A binder for the tail fiber assembly protein of the Citrobacter freundii complex faced a chemically mixed, largely helical surface. Oily side chains that favor burial lay beside charged ones that need water or a polar partner. In what follows, all structures and binding effects were computed, and none was measured.

Target sequence: IKPDDNGYPVASEPVIDYVATAEAERTSRMSVATLRINNLVEAQDDGDIADAELAELTTLREYRTKLRRLDVSNAPDVEWPAYPA

Starting antibody Fv: VH: EVQLVESGGGLVQPGGSLRLSCAASGFSLSVYQIHWVRQAPGKGLEWVARIWPLLGTINYADSVKGRFTISADTSKNTAYLQMNSLRAEDTAVYYCARPEDPTLYTALAYWGQGTLVTVSS VL: DIQMTQSPSSLSASVGDRVTITCRASQDIDYLLAWYQQKPGKAPKLLIYSAAFRQSGVPSRFSGSGSGTDFTLTISSLQPEDFATYYCQQGSSSSSTFGQGTKVEIK

Predicted structure:
């Protein structure tokens, strides 16, 4: 911020905080993945999990780990992990 | 490639019913959510409904709740919008759309070309 | 329901102008906002997701900013192909809402 001709501060153009925005997007994707993971864990705990769902649980935990470890410091250049098939 | 094709639109009288289809290819409806979004002639976009298999949820806009039902048949990879008790204000082009990633709340990256529903006597 | 209010409803601008469109949410939506472009007779096209990230293939003259309740789409140098209507969209666990749209006319 630099002063105008009368010494009052003049707001600079807003800076886009891409890293903070990428952190928010990562958090949102992880939160959705966690909701599905929790549903699968509940089925497992109840003894009501199908073999395909157990495999899904394993791959979804790996996907969430990829999100957690994603380096977003170079945002907006972020390569989001692909959702597992 | 990901494709969405709507069908089932047409002319229907007020109080009538119509079922729209959204045929999906290049991805599985067992994973990705489908949204229905409509646009009345000369008007803006209005979100209608979403079926979200990943979370096991279905949600509707207040304007259609109780009258419309969204569903999916994964064996046919097709989503449906059953529209009952239709009103003149339901006249619109109806789009189905899918986000880029099944964990996203927005970011509808893939859209069909739409199907026109006209509710008129 | 979360209401999304866009401003202005329409605008006219010349090629090369900087165009700014705003979207205000009736409650805090964090960064969960997308921007779309729609040309007559076509389905909407995703431009910006998570308030600030360009979708693949979207020209760099398009940018988004904001968080919480106030969001902005900026076209840094308007091109003839940018003549279109623009929409913001929020999404939540229970619903989604589009803004009413902003029509951009090339003068």

Numbering runs sequentially along each chain. Antibody residues are marked heavy-chain or light-chain, and unmarked residues belong to the target. The starting antibody served as the best design so far until a variant surpassed it.

Trial 1 made heavy-chain T103→V + L104→I in CDR-H3. The threonine had packed against R29, V32, Y63 and Y83, and the leucine against R29. The pair was predicted to weaken binding greatly. The antibody shifted, with the valine leaving both tyrosines and the isoleucine moving to E25. Losing the hydroxyl or adding a branch near the backbone may have disturbed the loop's fit.

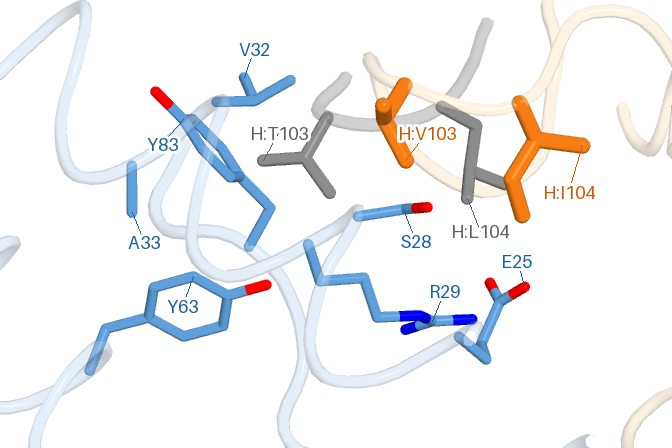
Heavy-chain T103→V + L104→I near R29, V32, Y63 and Y83, with old side chains gray, new ones orange and target residues blue. Throughout, dashed lines are the polar contacts of just the one model drawn; the text counts only contacts that most of the models share.

Trial 2 combined heavy-chain D101→Y with light-chain Y31→F + A52→T. The aspartate had formed a salt bridge with R29, the tyrosine had touched T21 and A24, and the alanine Y18. A large destabilization of the complex was predicted. In a shifted pose, the new tyrosine hydrogen-bonded to R29 but could not balance its charge, and the phenylalanine missed A24. The lost salt bridge was a plausible contributor.

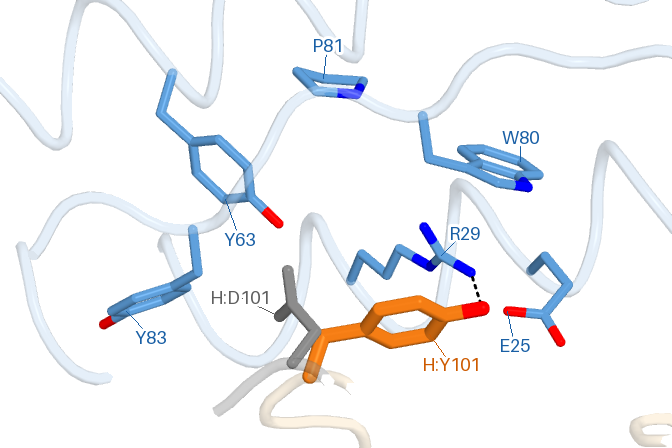
Heavy-chain D101→Y with E25, R29 and Y63.

Trial 3 joined heavy-chain P102→Y to light-chain Y49→H + A52→M. These residues had respectively rested on Y83, hydrogen-bonded to W80 and touched Y18. Binding was predicted to weaken sharply. No reliable bound arrangement emerged, so crowding by the larger side chains and loss of the W80 bond remained only possibilities.

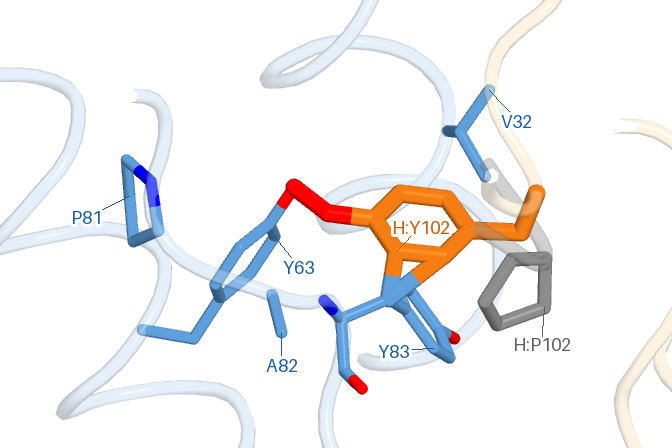
Heavy-chain P102→Y with Y63, P81 and Y83.

Trial 4 tested light-chain Y31→H alone, at the CDR-L1 residue lying against T21 and A24. It was predicted to weaken binding. Histidine kept only T21, and the pose moved, drawing heavy-chain T103 away from Y63 and Y83. Since phenylalanine had also missed A24, tyrosine's full reach may have helped seat the antibody.

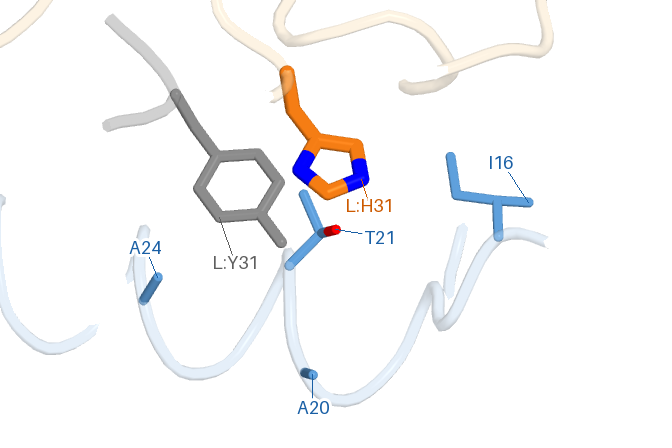
Light-chain Y31→H with A20, T21 and A24.

Trial 5 introduced heavy-chain P53→Q + L55→Q + T103→L. The proline had no stable contact, the leucine covered V32 and L35, and the threonine sat among R29, V32, Y63 and Y83. The set was predicted to destabilize the complex severely, and the binding pose became uncertain. A polar amide would seem a poor cover for valine and leucine, though no mutation could be singled out.

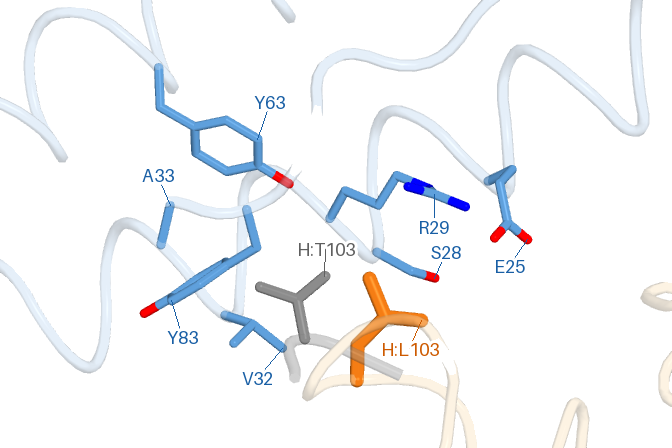
Heavy-chain T103→L with R29, V32, Y63 and Y83.

Trial 6 brought together heavy-chain T57→L + T103→F + Y105→F. The first position had no lasting contact, the second occupied the site by Y63 and Y83, and the third touched V32. Much weaker binding was predicted. Each mutation removed a hydroxyl, but without a trustworthy pose the cause could not be traced.

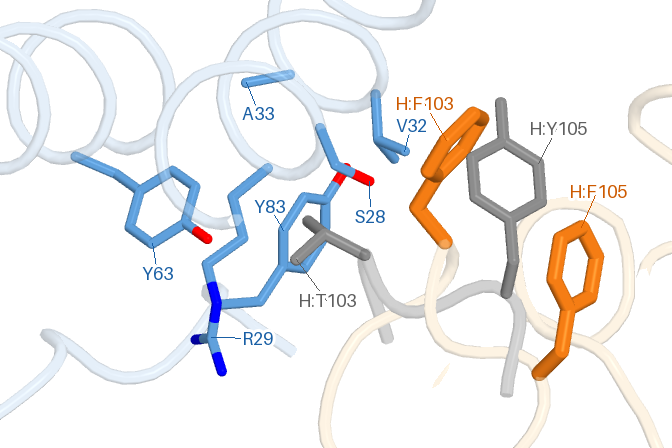
Heavy-chain T103→F + Y105→F with V32, Y63 and Y83.

Trial 7 made only heavy-chain L104→N, replacing the leucine against R29. This was predicted to destabilize the complex substantially. Asparagine hydrogen-bonded to E25 and left R29, while a shift in pose cost heavy-chain T103 both tyrosine contacts. The new bond apparently did not repay the lost packing.

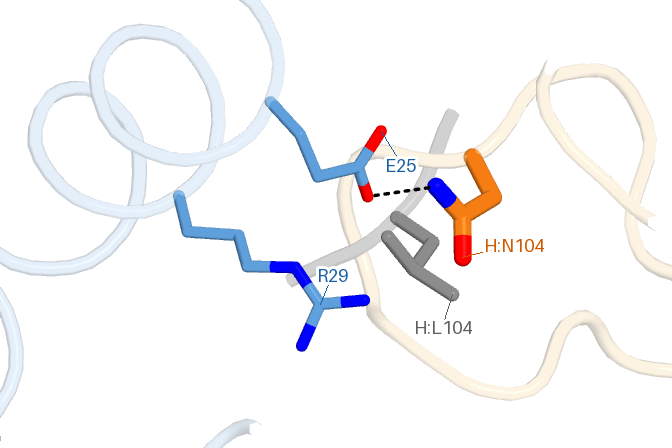
Heavy-chain L104→N with E25 and R29.

Trial 8 paired light-chain D30→S + F53→L. The aspartate had only grazed A24, while the CDR-L2 phenylalanine lay on T21, A22 and P76. Together they were predicted to strengthen binding, and the variant became the best design so far. Serine made no steady contact, but leucine kept those partners and added E25. Neighboring light-chain R54 gained a backbone hydrogen bond with P76 and a salt bridge with D77. A smaller side chain may have let the loop settle closer, although removing a negative charge could also have helped.

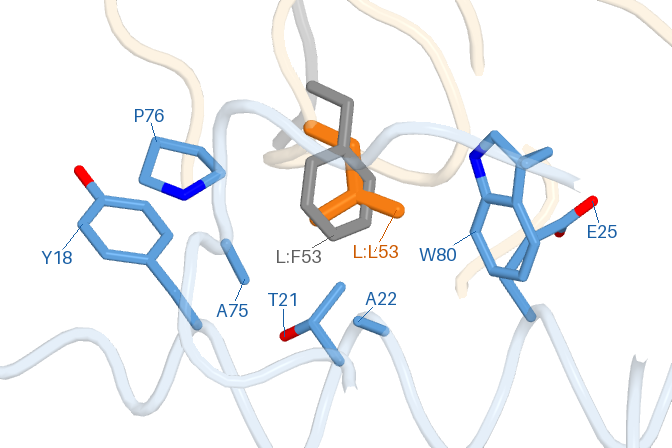
Light-chain F53→L with T21, A22, E25 and P76.

Trial 9 tried heavy-chain L104→Q, again changing the leucine on R29. The mutation was predicted to stabilize the complex and was carried forward. Glutamine stayed against R29, and heavy-chain T103 gained a hydrogen bond to Y63. Longer than asparagine and lacking isoleucine's early branch, glutamine probably preserved the packing while offering a polar tip to charged surroundings.

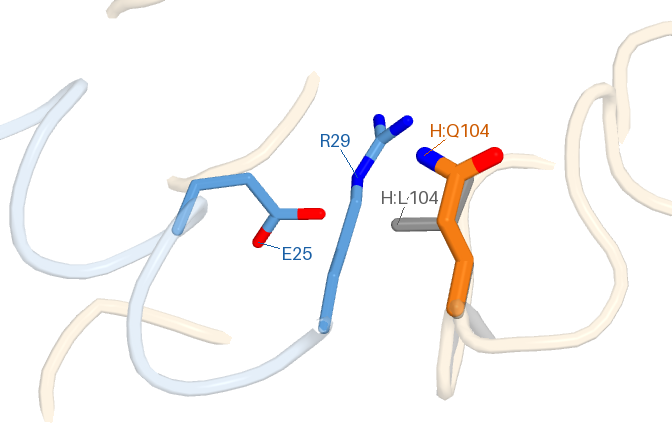
Heavy-chain L104→Q with E25 and R29.

Trial 10 made light-chain Y49→D + A52→S. The framework tyrosine had packed against and hydrogen-bonded to W80, and the alanine touched Y18 and T21. The pair was predicted to weaken binding drastically, leaving no dependable pose. Aspartate removed an aromatic ring and brought negative charge near E25, either of which might have hurt.

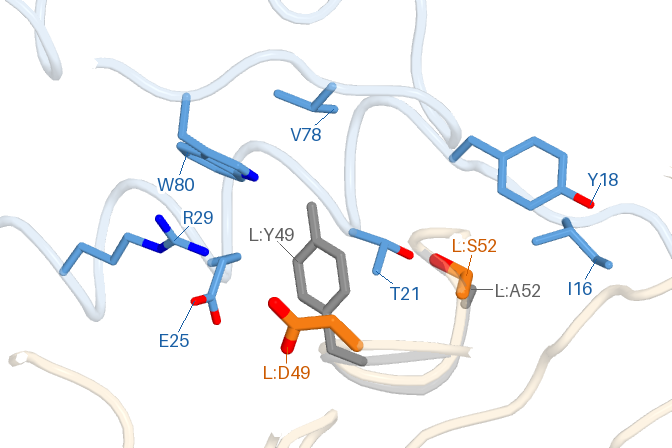
Light-chain Y49→D + A52→S, overlaid on the earlier design's pose, with Y18, E25 and W80.

Trial 11 combined heavy-chain Y105→I with light-chain S50→T + S93→Y. The tyrosine had touched V32, the first serine hydrogen-bonded to E25, and the second, in CDR-L3, had no regular partner. The trio was predicted to strengthen binding, so all three were kept. Threonine held the E25 bond and added T21, and the new tyrosine covered V32 and L35. Isoleucine merely brushed S28, but heavy-chain W52 now reached V32. Fuller burial of that oily patch was one possible explanation.

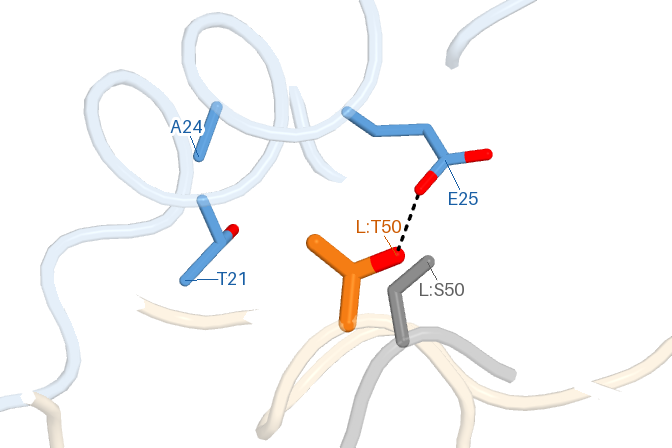
Light-chain S50→T with T21, A24 and E25.

Trial 12 made heavy-chain L54→F + T103→F. The leucine had rested on R36 and Y83, and the threonine supplied its packing and the Y63 hydrogen bond. This variant was predicted to destabilize the complex. Both rings kept the old neighbors, and heavy-chain F103 also reached A33 and L60, but it could not form that bond. Extra contact evidently did not guarantee a better fit.

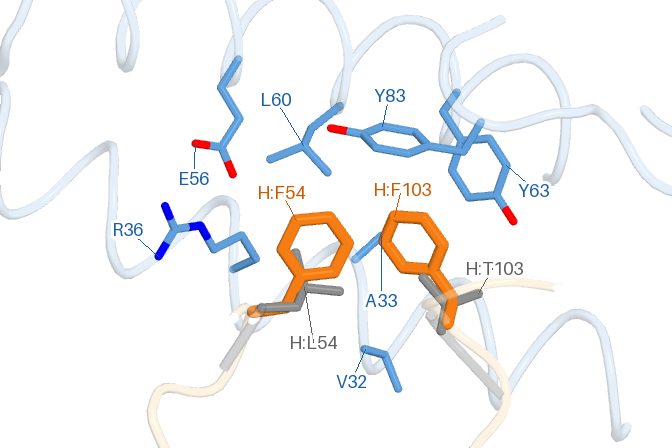
Heavy-chain L54→F + T103→F with A33, R36, L60, Y63 and Y83.

Trial 13 tested light-chain L32→Y + T50→S. The leucine had scarcely reached E25 and S28, while the threonine touched T21 and hydrogen-bonded to E25. Predicted binding was essentially unchanged, and neither mutation was kept. Tyrosine hydrogen-bonded to S28 and serine retained the E25 bond, but packing on T21 diminished. Gains and losses may have cancelled.

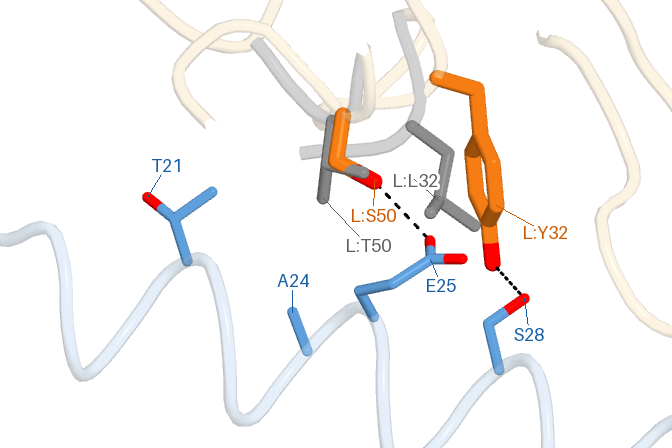
Light-chain L32→Y + T50→S with T21, E25 and S28.

Trial 14 paired heavy-chain T103→V, at the residue bonded to Y63, with light-chain L32→I, at the marginal contact with E25 and S28. The combination was predicted to weaken binding. Isoleucine lost touch with the target. Valine kept threonine's packing partners, yet the hydrogen bonds to Y63 from both this position and heavy-chain D101 disappeared. Because valine nearly matches threonine in shape, the missing hydroxyl was the likelier cause.

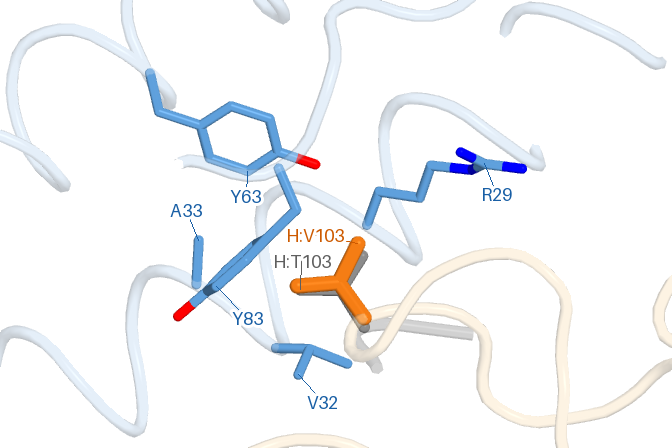
Heavy-chain T103→V with R29, V32, Y63 and Y83.

Trial 15 restored starting residues through heavy-chain Q104→L and light-chain L53→F + Y93→S. The outgoing side chains had respectively contacted R29, the T21 and P76 pair, and the V32 and L35 patch. The complex was predicted to be strongly destabilized. Leucine hardly reached R29 and serine lost the patch, although phenylalanine added Y18 and A22. The result fitted the earlier gains without showing which reversal cost most.

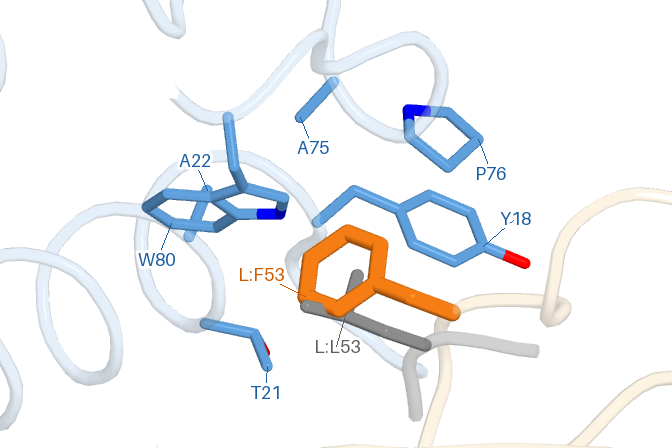
Light-chain L53→F with Y18, T21, A22 and P76.

Trial 16 made light-chain L32→E + Y93→V, replacing the leucine at the fringe of E25 and S28 and the tyrosine on V32 and L35. Binding was predicted to stay about the same, and the best design so far stood. Glutamate sat near the like-charged E25 and valine made no steady contact, while heavy-chain I105 picked up V32. The contacts did not readily explain this tolerance, which cautioned against crediting light-chain Y93 alone for trial 11.

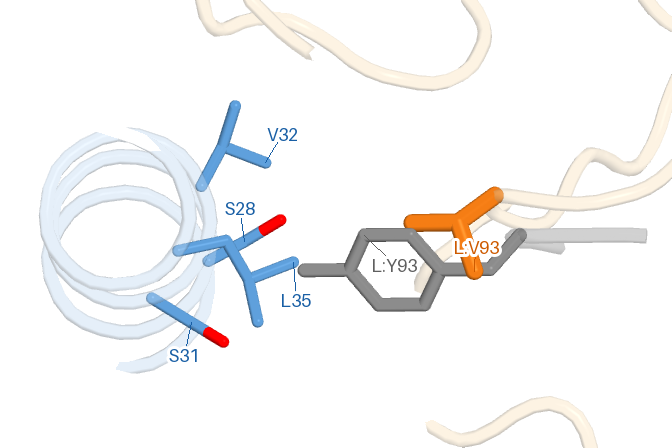
Light-chain Y93→V with V32 and L35.

The best design overall came from trial 11 and carried heavy-chain L104→Q + Y105→I and light-chain D30→S + S50→T + F53→L + S93→Y. It was predicted to bind far more strongly than the start, with a confidently modelled interface.

Final antibody Fv: VH: EVQLVESGGGLVQPGGSLRLSCAASGFSLSVYQIHWVRQAPGKGLEWVARIWPLLGTINYADSVKGRFTISADTSKNTAYLQMNSLRAEDTAVYYCARPEDPTQITALAYWGQGTLVTVSS VL: DIQMTQSPSSLSASVGDRVTITCRASQDISYLLAWYQQKPGKAPKLLIYTAALRQSGVPSRFSGSGSGTDFTLTISSLQPEDFATYYCQQGSYSSSTFGQGTKVEIK

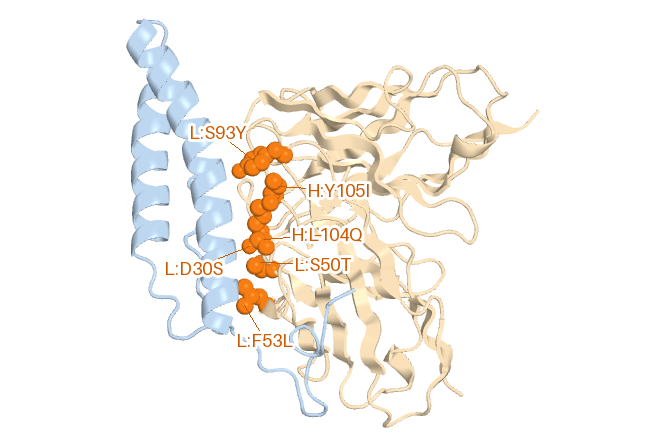
The final complex, with the target pale blue, the antibody pale orange and side chains differing from the start as orange spheres.

Against this target, the predictions favored a polar CDR-H3 core around R29 and Y63: an acid at heavy-chain 101, a compact hydroxyl-bearing residue at 103 and a long, neutral amide at 104. Nonpolar cover surrounded it, with heavy-chain P102 on Y83 and heavy-chain W52, L54 and L55 spanning V32, L35, R36 and Y83. On the light chain, they favored tyrosine at 31 over T21 and A24, tyrosine at 49 for W80, alanine at 52 beside Y18, a small hydroxyl at 50 for E25 and leucine at 53 against P76. Light-chain 32 and 93 appeared more forgiving.

The predictions disfavored asparagine at heavy-chain 104 and histidine at light-chain 31, each tested alone. On the less certain evidence of combined mutations, they also argued against nonpolar replacements at heavy-chain 103, giving up the R29 salt bridge and replacing light-chain Y49. Added bulk or a new hydrogen bond was no assurance of stronger predicted binding when it came at the expense of these interactions.